# Shaping a minibinder for a MerR family regulator

Our target is a MerR family transcriptional regulator from Gammaproteobacteria, or possibly one domain of it. The site is a largely helical surface, rich in leucine, together with the first few residues of the chain. Facing it is an 81-residue minibinder with two helices.

The target sequence: MSLLSGVIVENDFSVSFATLCQCCSVSEEQIISMIEYGIIEPLEPHMNVTYWQFSGDCIIRIKTAVRLQQDLGINLAGTALALELLDEIKSLRQQVHSLQRN

The starting design: HRLSKETLREMVRLISEAGKAASALVTFLALLKQKVEEEAGEGDEEAERKVAILEEMIEDIQEYQGQTAQEAKDTVEENLQ

Structure prediction before any mutation:
């Protein structure tokens, strides 16, 4: 399993709460827990839950979180930490790549 | 082509920070692997599967670290006279 593999999606699309659950095969309760741990965030968190929309990028992130939890038995806090470190690595790689193009 | 001295410094700084993040993640995964091994009984196939996944993840991150360090070295050498 490569944690550094990913598809860079240039589309700025959003998905509903229901679509997110279907695409990732997760329950509403799991999504809410991931939001509580800061793994994902709705685009407009102040709105009623039934109207929440999420960035399409959340699909890959949720699938990664599920793999960490189900395949490795990591609890949600550990999953959140691992994802934060992966985000840091990817962000720094992108910054380096941007500087190399100058 | 040449990069400015300031740009080279920033690249080195960013690569160093990426290396620190990668090392932290490797440490976390290694501790998790140790925990899985400590809790496993003999012939625990599920624990063996988890260990194998963790070893692959650690290896991928360490390979990435090596490639990044080599790329940094190449970039610096390319911009020296």
């Amino acid at each position: 399993m490569s944690l550094l593999s990913g598809v860079i999606v240039e589309n700025d699309f959003s998905v509903s709460f229901a679509t997110l659950c279907q695409c990732c095969s997760v329950s509403e309760e799991q999504i809410i827990s991931m939001i509580e741990y800061g793994i994902i965030e709705p685009l407009e968190p102040h709105m009623n839950v039934t109207y929440w929309q999420f960035s399409g990028d959340c699909i890959i992130r949720i699938k990664t979180a599920v793999r960490l939890q189900q395949d490795l038995g990591i609890n949600l806090a550990g999953t959140a930490l691992a994802l934060e470190l992966l985000d840091e690595i990817k962000s720094l790689r992108q910054q380096v790549h941007s500087l190399q193009r100058n | 082509h040449r990069l400015s001295k300031e740009t080279l410094r920033e690249m080195v700084r960013l690569i160093s920070e990426a290396g620190k993040a990668a090392s932290a993640l490797v440490t976390f995964l290694a501790l998790l692997k140790q925990k899985v091994e400590e809790e496993a009984g003999e012939g625990d196939e599920e624990a063996e599967r988890k260990v194998a996944i963790l070893e692959e993840m650690i290896e991928d991150i360490q390979e990435y670290q090596g490639q990044t360090a080599q790329e940094a070295k190449d970039t610096v050498e390319e911009n020296l006279q």

At the start, the binder's first helix runs along the target from Gln100 and Leu99, past Leu92 and Leu85, to Ile74. Its second helix covers target Leu72, reaches the target's amino terminus, and meets Ile89 and Arg93.

All the structures and binding effects here are computed, and none is measured in a laboratory. We build each mutant on the best design so far and compare it with that design. Changes always refer to binder residues.

## 1. Lys50Gln

We begin with Lys50Gln, which ranks worse. Lys50, in the second helix, rests against target Leu72, plausibly through the hydrocarbon stretch of its side chain. Glutamine is shorter and uncharged, and either difference could matter. The mutant cannot be placed reliably on the target, so we have no new contacts to compare.

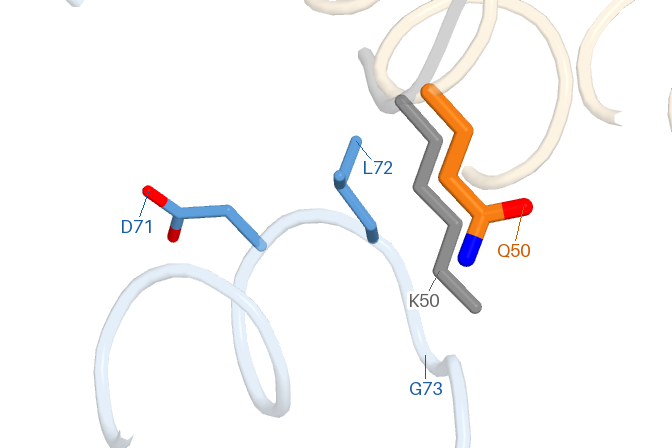
Lys50Gln near target Asp71, Leu72 and Gly73, with the old side chain in gray, the new one in orange and target residues in blue. These views use one predicted model apiece and draw its polar contacts as dashes; the description keeps to bonds found in a majority of the models.

## 2. Met11Leu and Val12Ile

Met11Leu with Val12Ile comes out behind in the prediction. Met11 lies against target Leu99 and Gln100, while Val12 has no consistent partner on the target. Both changes preserve hydrophobic character, so side-chain shape may be the issue, but the mutant's position is too uncertain to tell.

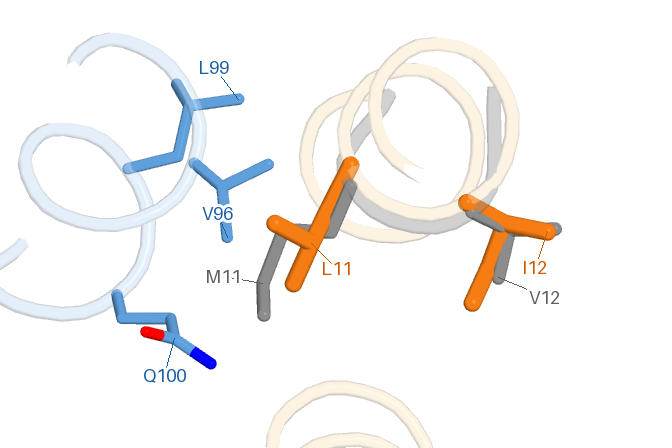
Met11Leu and Val12Ile, shown with target Val96, Leu99 and Gln100.

## 3. Ala18Phe and Ile53Phe

With Ala18Phe and Ile53Phe, predicted binding is reduced. Ala18 originally meets target Leu92, and Ile53 meets target Leu72. Phenylalanine suits leucine chemically, but its rigid ring needs room. Crowding at either position is a reasonable guess, though there is no dependable complex to check it against.

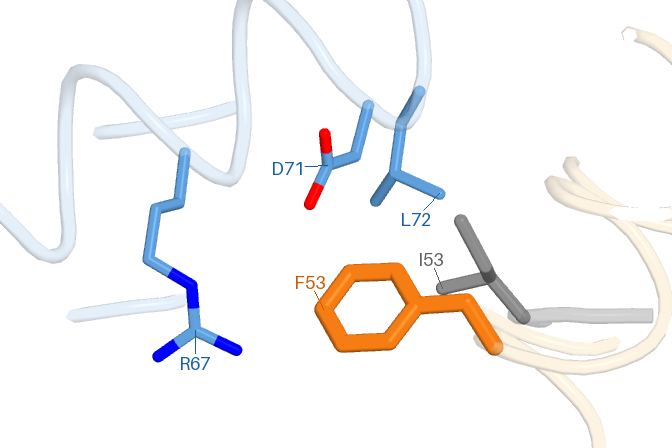
Ile53Phe beside target Arg67, Asp71 and Leu72.

## 4. Leu32Met and Lys50Glu

The mutant carrying Leu32Met and Lys50Glu is less likely to bind, by the model. Beforehand, Leu32 contacts target Ile74 and Lys50 contacts target Leu72; afterward, the arrangement is unresolved. Glutamate could be repelled by nearby target Asp71, but we cannot separate that from the effect of the more flexible methionine.

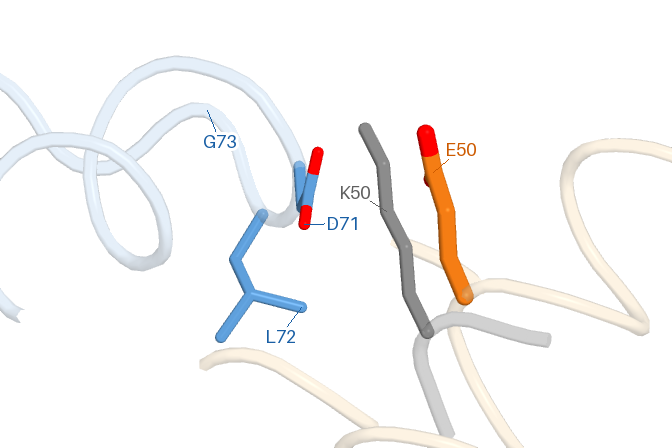
Lys50Glu with target Asp71, Leu72 and Gly73.

## 5. Leu14Tyr and Leu25Met

Pairing Leu14Tyr with Leu25Met is predicted to be deleterious. Leu14 sits against target Gln95 and Val96, and Leu25 nestles among target Ala82, Leu85 and Leu86. A bulky phenol or an unbranched methionine may fit these surfaces less neatly than leucine. No trustworthy placement emerges to show which is responsible.

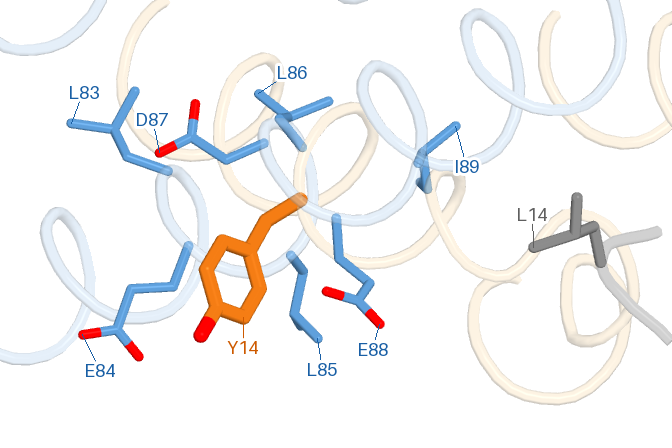
Leu14Tyr, with the mutant superimposed on the earlier design's pose and target residues Leu83 through Ile89 drawn.

## 6. Ala22Glu and Asp60Leu

Ala22Glu together with Asp60Leu ranks worse. Ala22 only grazes target Ile89, and Asp60 only grazes target Met1 and Ser2. The new contacts are uncertain, but a charged glutamate next to an isoleucine could pay for shedding water without gaining a polar partner.

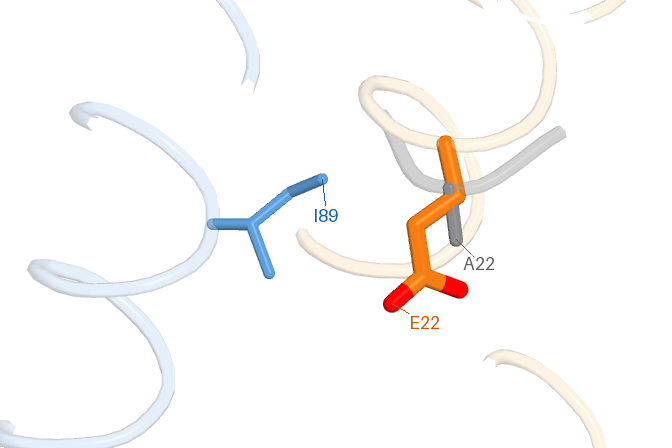
Ala22Glu next to target Ile89.

## 7. Leu14Gly

Leu14Gly, on its own, reduces predicted binding. Glycine removes the side chain that meets target Gln95 and Val96, and it also tends to destabilize helices. Either effect could explain why the model finds no convincing way to seat this mutant. The starting design is still the best design so far.

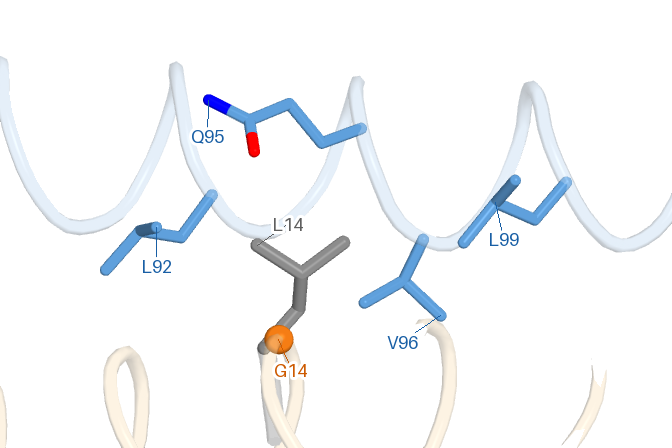
Leu14Gly among target Leu92, Gln95, Val96 and Leu99.

## 8. Tyr64Ser and Ala72Val

Tyr64Ser with Ala72Val comes out far ahead in the prediction. Tyr64 lies against target Leu4, Ile89 and Arg93 and hydrogen-bonds to that arginine, whereas serine merely brushes Arg93. At binder position 72, alanine has no lasting contact, while valine lightly reaches target Val96 and Gln100. Binder Phe28 also loses contact with target Ile74.

These contacts do not explain so large a gain, and this mutant cannot tell us which change deserves the credit. We carry both forward.

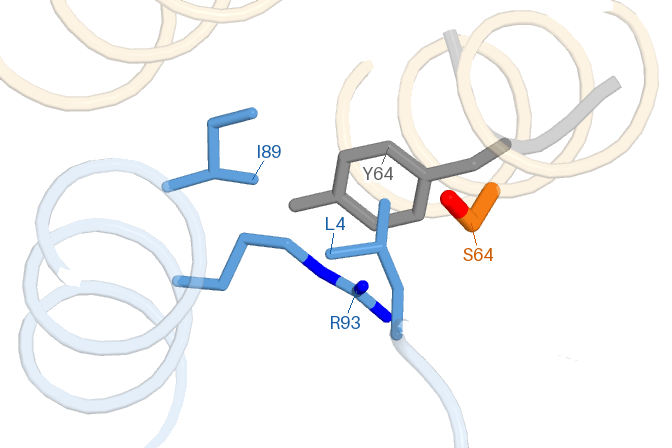
Tyr64Ser with target Leu4, Ile89 and Arg93.

## 9. Leu29Phe

Leu29Phe is predicted to be beneficial, and we keep it. Leucine at this first-helix position makes no stable contact with the target, but phenylalanine reaches target Ala82. Alanine's small side chain probably leaves space that a ring can fill. Elsewhere, binder Phe28 regains target Ile74, while binder Ala22 loses its packing against target Ile89.

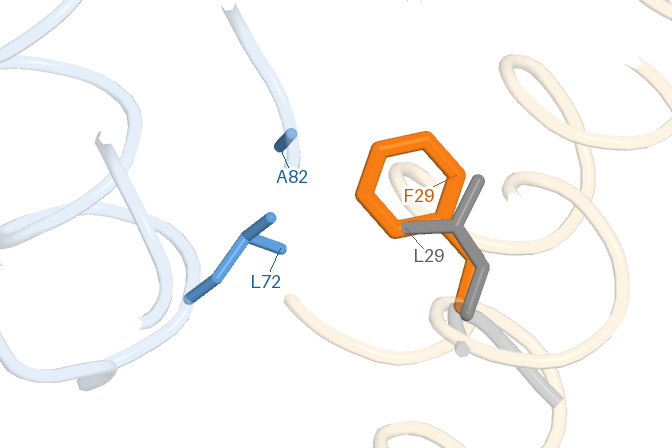
Leu29Phe near target Leu72 and Ala82.

## 10. Ser64Tyr

Ser64Tyr restores the original residue and ranks better. Where serine only skims target Arg93, tyrosine spans target Leu4, Ile89 and Arg93, so its ring plausibly helps by covering nonpolar surface. Binder Ala22 returns to target Ile89, and binder Thr68 and Val72 settle against target Val96, although binder Gln65 loses a hydrogen bond to Arg93.

This suggests that Ala72Val drives the gain in mutant 8, with the caution that Phe29 has arrived in between. The best design so far is now the start plus Leu29Phe and Ala72Val.

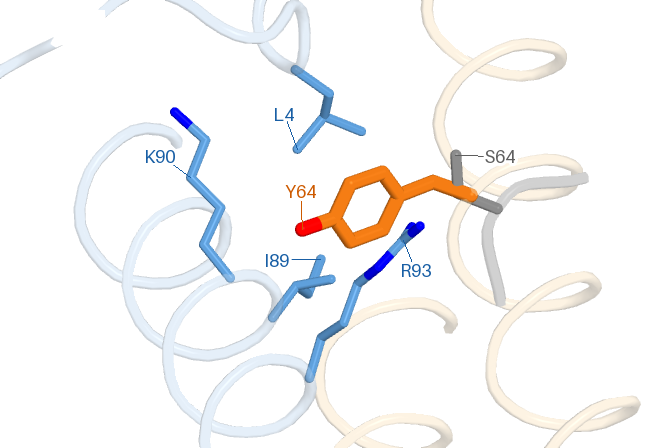
Ser64Tyr among target Leu4, Ile89, Lys90 and Arg93.

## 11. Met11Trp and Thr75Ser

With Met11Trp and Thr75Ser, predicted binding is sharply reduced. Tryptophan keeps methionine's contacts with target Leu99 and Gln100, and serine keeps threonine's hydrogen bond to Gln100. The visible loss is the packing of binder Thr7 against Leu99. The large indole may displace that neighbor, but the contacts hardly account for the size of the drop.

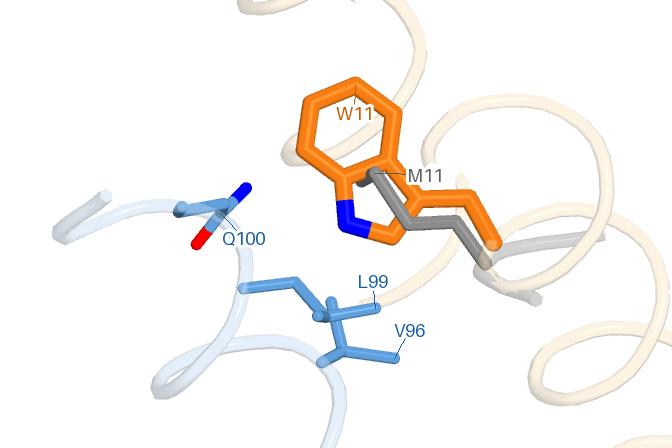
Met11Trp beside target Leu99 and Gln100.

## 12. Phe29Val

Phe29Val ranks far worse. In the best design so far, Phe29 touches target Leu3 and Ala82; with valine, the binder has no well-defined placement. Phenylalanine now outranks both leucine and valine here, which suggests that reach matters as well as hydrophobicity. Valine's weaker preference for helices may add to the cost.

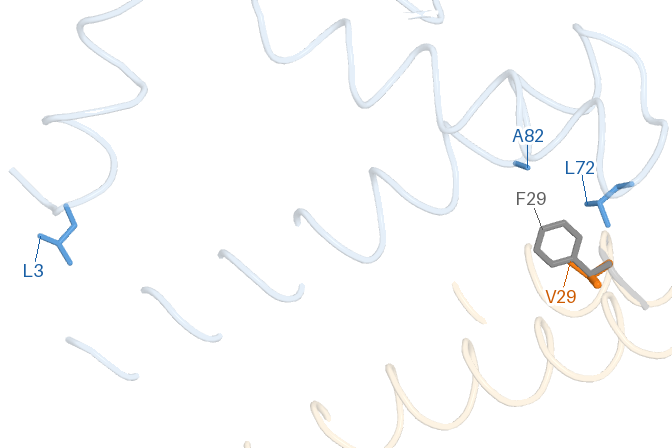
Phe29Val with target Leu3, Leu72 and Ala82.

## 13. Leu14Val and Tyr64Phe

Combining Leu14Val and Tyr64Phe makes the design less likely to bind, by the model. Valine keeps leucine's contact with target Val96 but trades Gln95 for Leu92. Phenylalanine meets target Leu4, Ile89 and Arg93 just as tyrosine does. The cost could lie in the shorter side chain at 14 or the missing hydroxyl at 64.

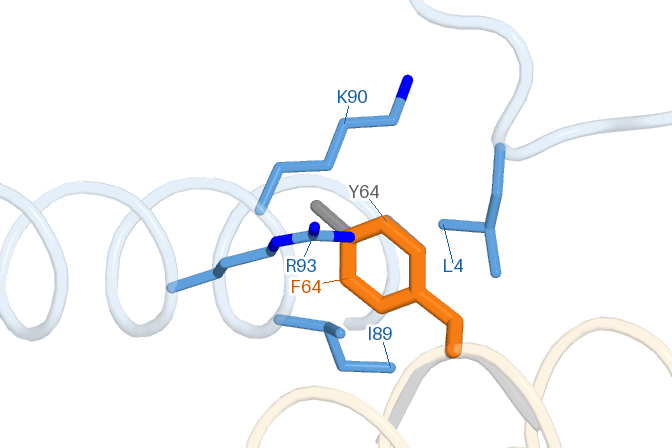
Tyr64Phe near target Leu4, Ile89, Lys90 and Arg93.

## 14. Thr7Asp

Thr7Asp is predicted to be about neutral. Threonine leans on target Leu99, and aspartate makes only a glancing contact there. The position lies at the end of the interface, where a charge can probably stay in water. With no clear gain, we retain Thr7.

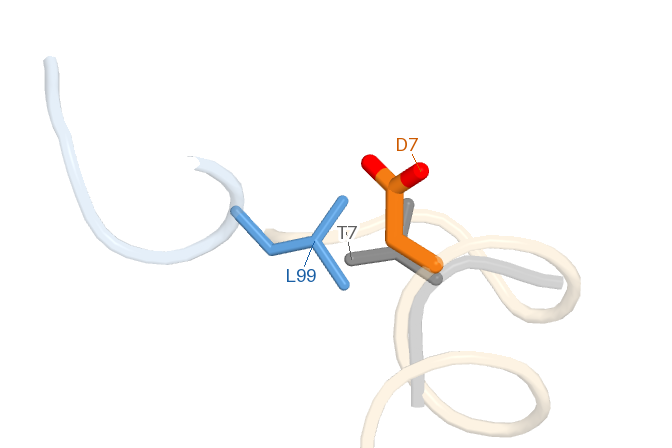
Thr7Asp next to target Leu99.

## 15. Ala18Trp and Lys50Phe

Ala18Trp with Lys50Phe comes out far behind in the prediction. The original residues contact target Leu92 and Leu72, respectively, and the mutant yields no reliable complex. As in mutant 3, a large ring replaces Ala18, so crowding is plausible, but again a second change clouds the comparison.

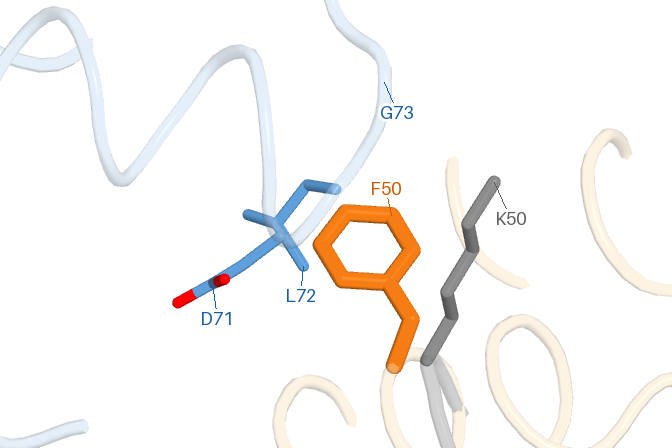
Lys50Phe, with the mutant overlaid on the earlier design's pose, beside target Asp71, Leu72 and Gly73.

## 16. Ala21Trp and Arg49His

Ala21Trp plus Arg49His is predicted to be strongly deleterious. Ala21 contacts target Glu88, and tryptophan adds target Leu85, while histidine gives up arginine's faint contact with target Asp71. Farther away, binder Phe29 loses target Ala82 and binder Thr68 loses target Val96.

The tryptophan may be propping the surfaces apart, though histidine could contribute too. Binder Glu17 is no longer close to the like-charged target Glu88, but any relief there is evidently too small to compensate.

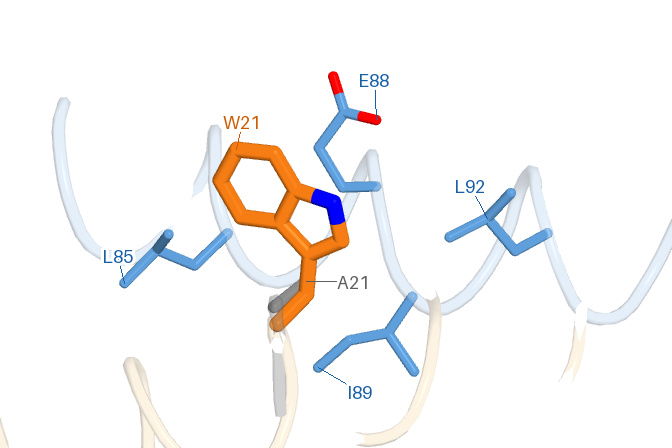
Ala21Trp among target Leu85, Glu88, Ile89 and Leu92.

## 17. Ile15Ala and Gln67Glu

With Ile15Ala and Gln67Glu, predicted binding is improved. Ile15 has no persistent target contact at this stage, and alanine just brushes target Val96. Gln67 only skims target Arg93, whereas glutamate forms a salt bridge with it. That arginine also gains a backbone hydrogen bond with binder Tyr64 and a hydrogen bond with binder Thr68, which gives up its packing against Arg93 and Val96.

A negative charge organizing polar contacts around the arginine is an attractive explanation, although neither change is tested alone. Both join the best design so far.

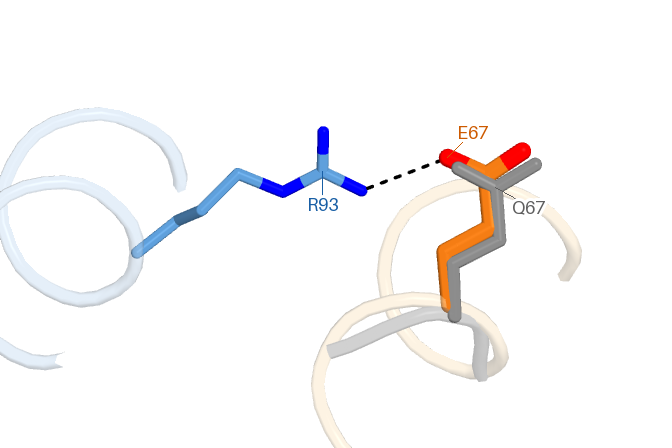
Gln67Glu with target Arg93.

## 18. Met11Leu and Tyr64Asp

The mutant with Met11Leu and Tyr64Asp ranks worse. Leucine preserves methionine's contacts with target Leu99 and Gln100 and adds Val96, and binder Glu71 gains a backbone hydrogen bond with Gln100. But Tyr64 covers target Leu4, Ile89, Lys90 and Arg93, with a backbone hydrogen bond to the last, while aspartate scarcely reaches Arg93. Losing the ring is a likely cost, though Met11Leu also appears in the lower-ranked mutant 2.

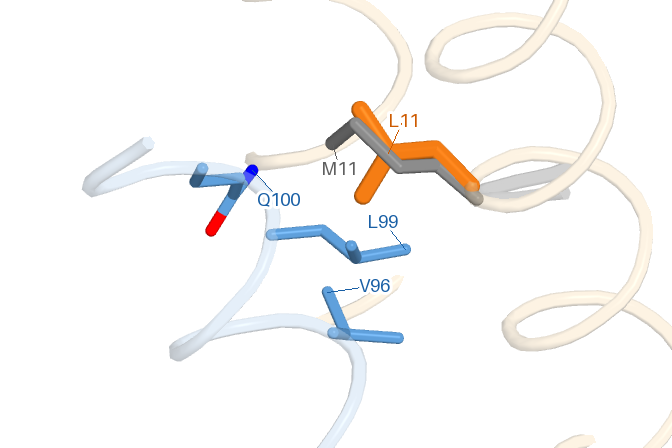
Met11Leu beside target Val96, Leu99 and Gln100.

## 19. Leu54Glu and Tyr64Thr

Leu54Glu with Tyr64Thr is far less likely to bind, by the model. Glutamate still lies against target Leu72, putting a charge where leucine offers a nonpolar match. Threonine retains target Leu4 and Arg93 but lacks tyrosine's contacts with Ile89 and Lys90 and its backbone hydrogen bond.

Elsewhere, binder Phe29 shifts from target Ala82 to Leu72, binder Ala22 leaves Ile89, and binder Glu67 loses its salt bridge to Arg93. Either change could set off this rearrangement, and we keep neither.

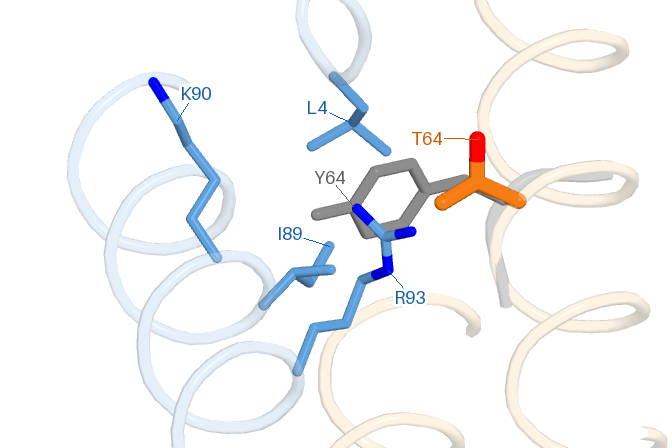
Tyr64Thr with target Leu4, Ile89, Lys90 and Arg93.

## What this target wants from a binder

The best design overall is mutant 17, which carries Ile15Ala, Leu29Phe, Gln67Glu and Ala72Val. It ranks far better than the start, and its interface is predicted with confidence.

The final sequence: HRLSKETLREMVRLASEAGKAASALVTFFALLKQKVEEEAGEGDEEAERKVAILEEMIEDIQEYQGETAQEVKDTVEENLQ

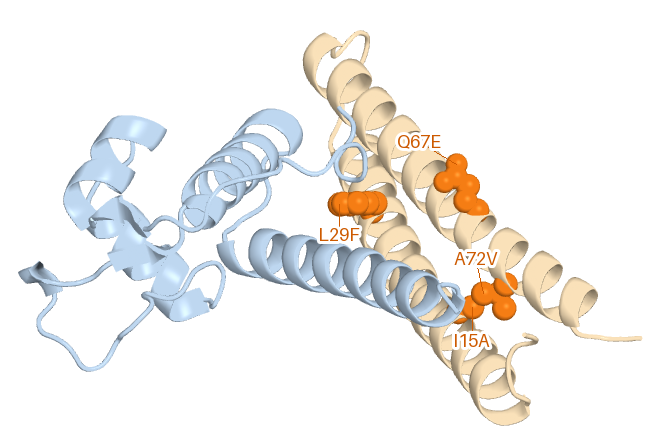
The whole final complex, with the target in pale blue, the binder in pale orange and side chains that differ from the start as orange spheres.

Along the first helix, the predictions favor a closely fitted nonpolar face. Binder Met11, Leu14, Leu25, Phe28 and Leu32 follow the target from Leu99 back to Leu72, with small alanines at 18, 21 and 22 between them. Single changes support leucine over glycine at 14, and the long aromatic reach of phenylalanine at 29, opposite target Ala82.

On the second helix, they favor tyrosine at 64, bridging target Leu4 and the helix around Ile89, and keeping binder Lys50, Ile53 and Leu54 around target Leu72. Glutamate at 67, facing target Arg93, and valine at 72, facing target Val96, also look favorable, though each arrives with another change. Binder Thr68, Glu71 and Thr75 supply hydrogen bonds to target Arg93, His97 and Gln100, respectively.

As for what to avoid, the predictions tolerate aspartate at peripheral position 7 but disfavor glycine at 14, valine at 29 and glutamine at 50. With less certainty, because the changes come in pairs, they also argue against large rings at 11, 18 and 21, and against acidic side chains facing nonpolar target surface at 22 and 54.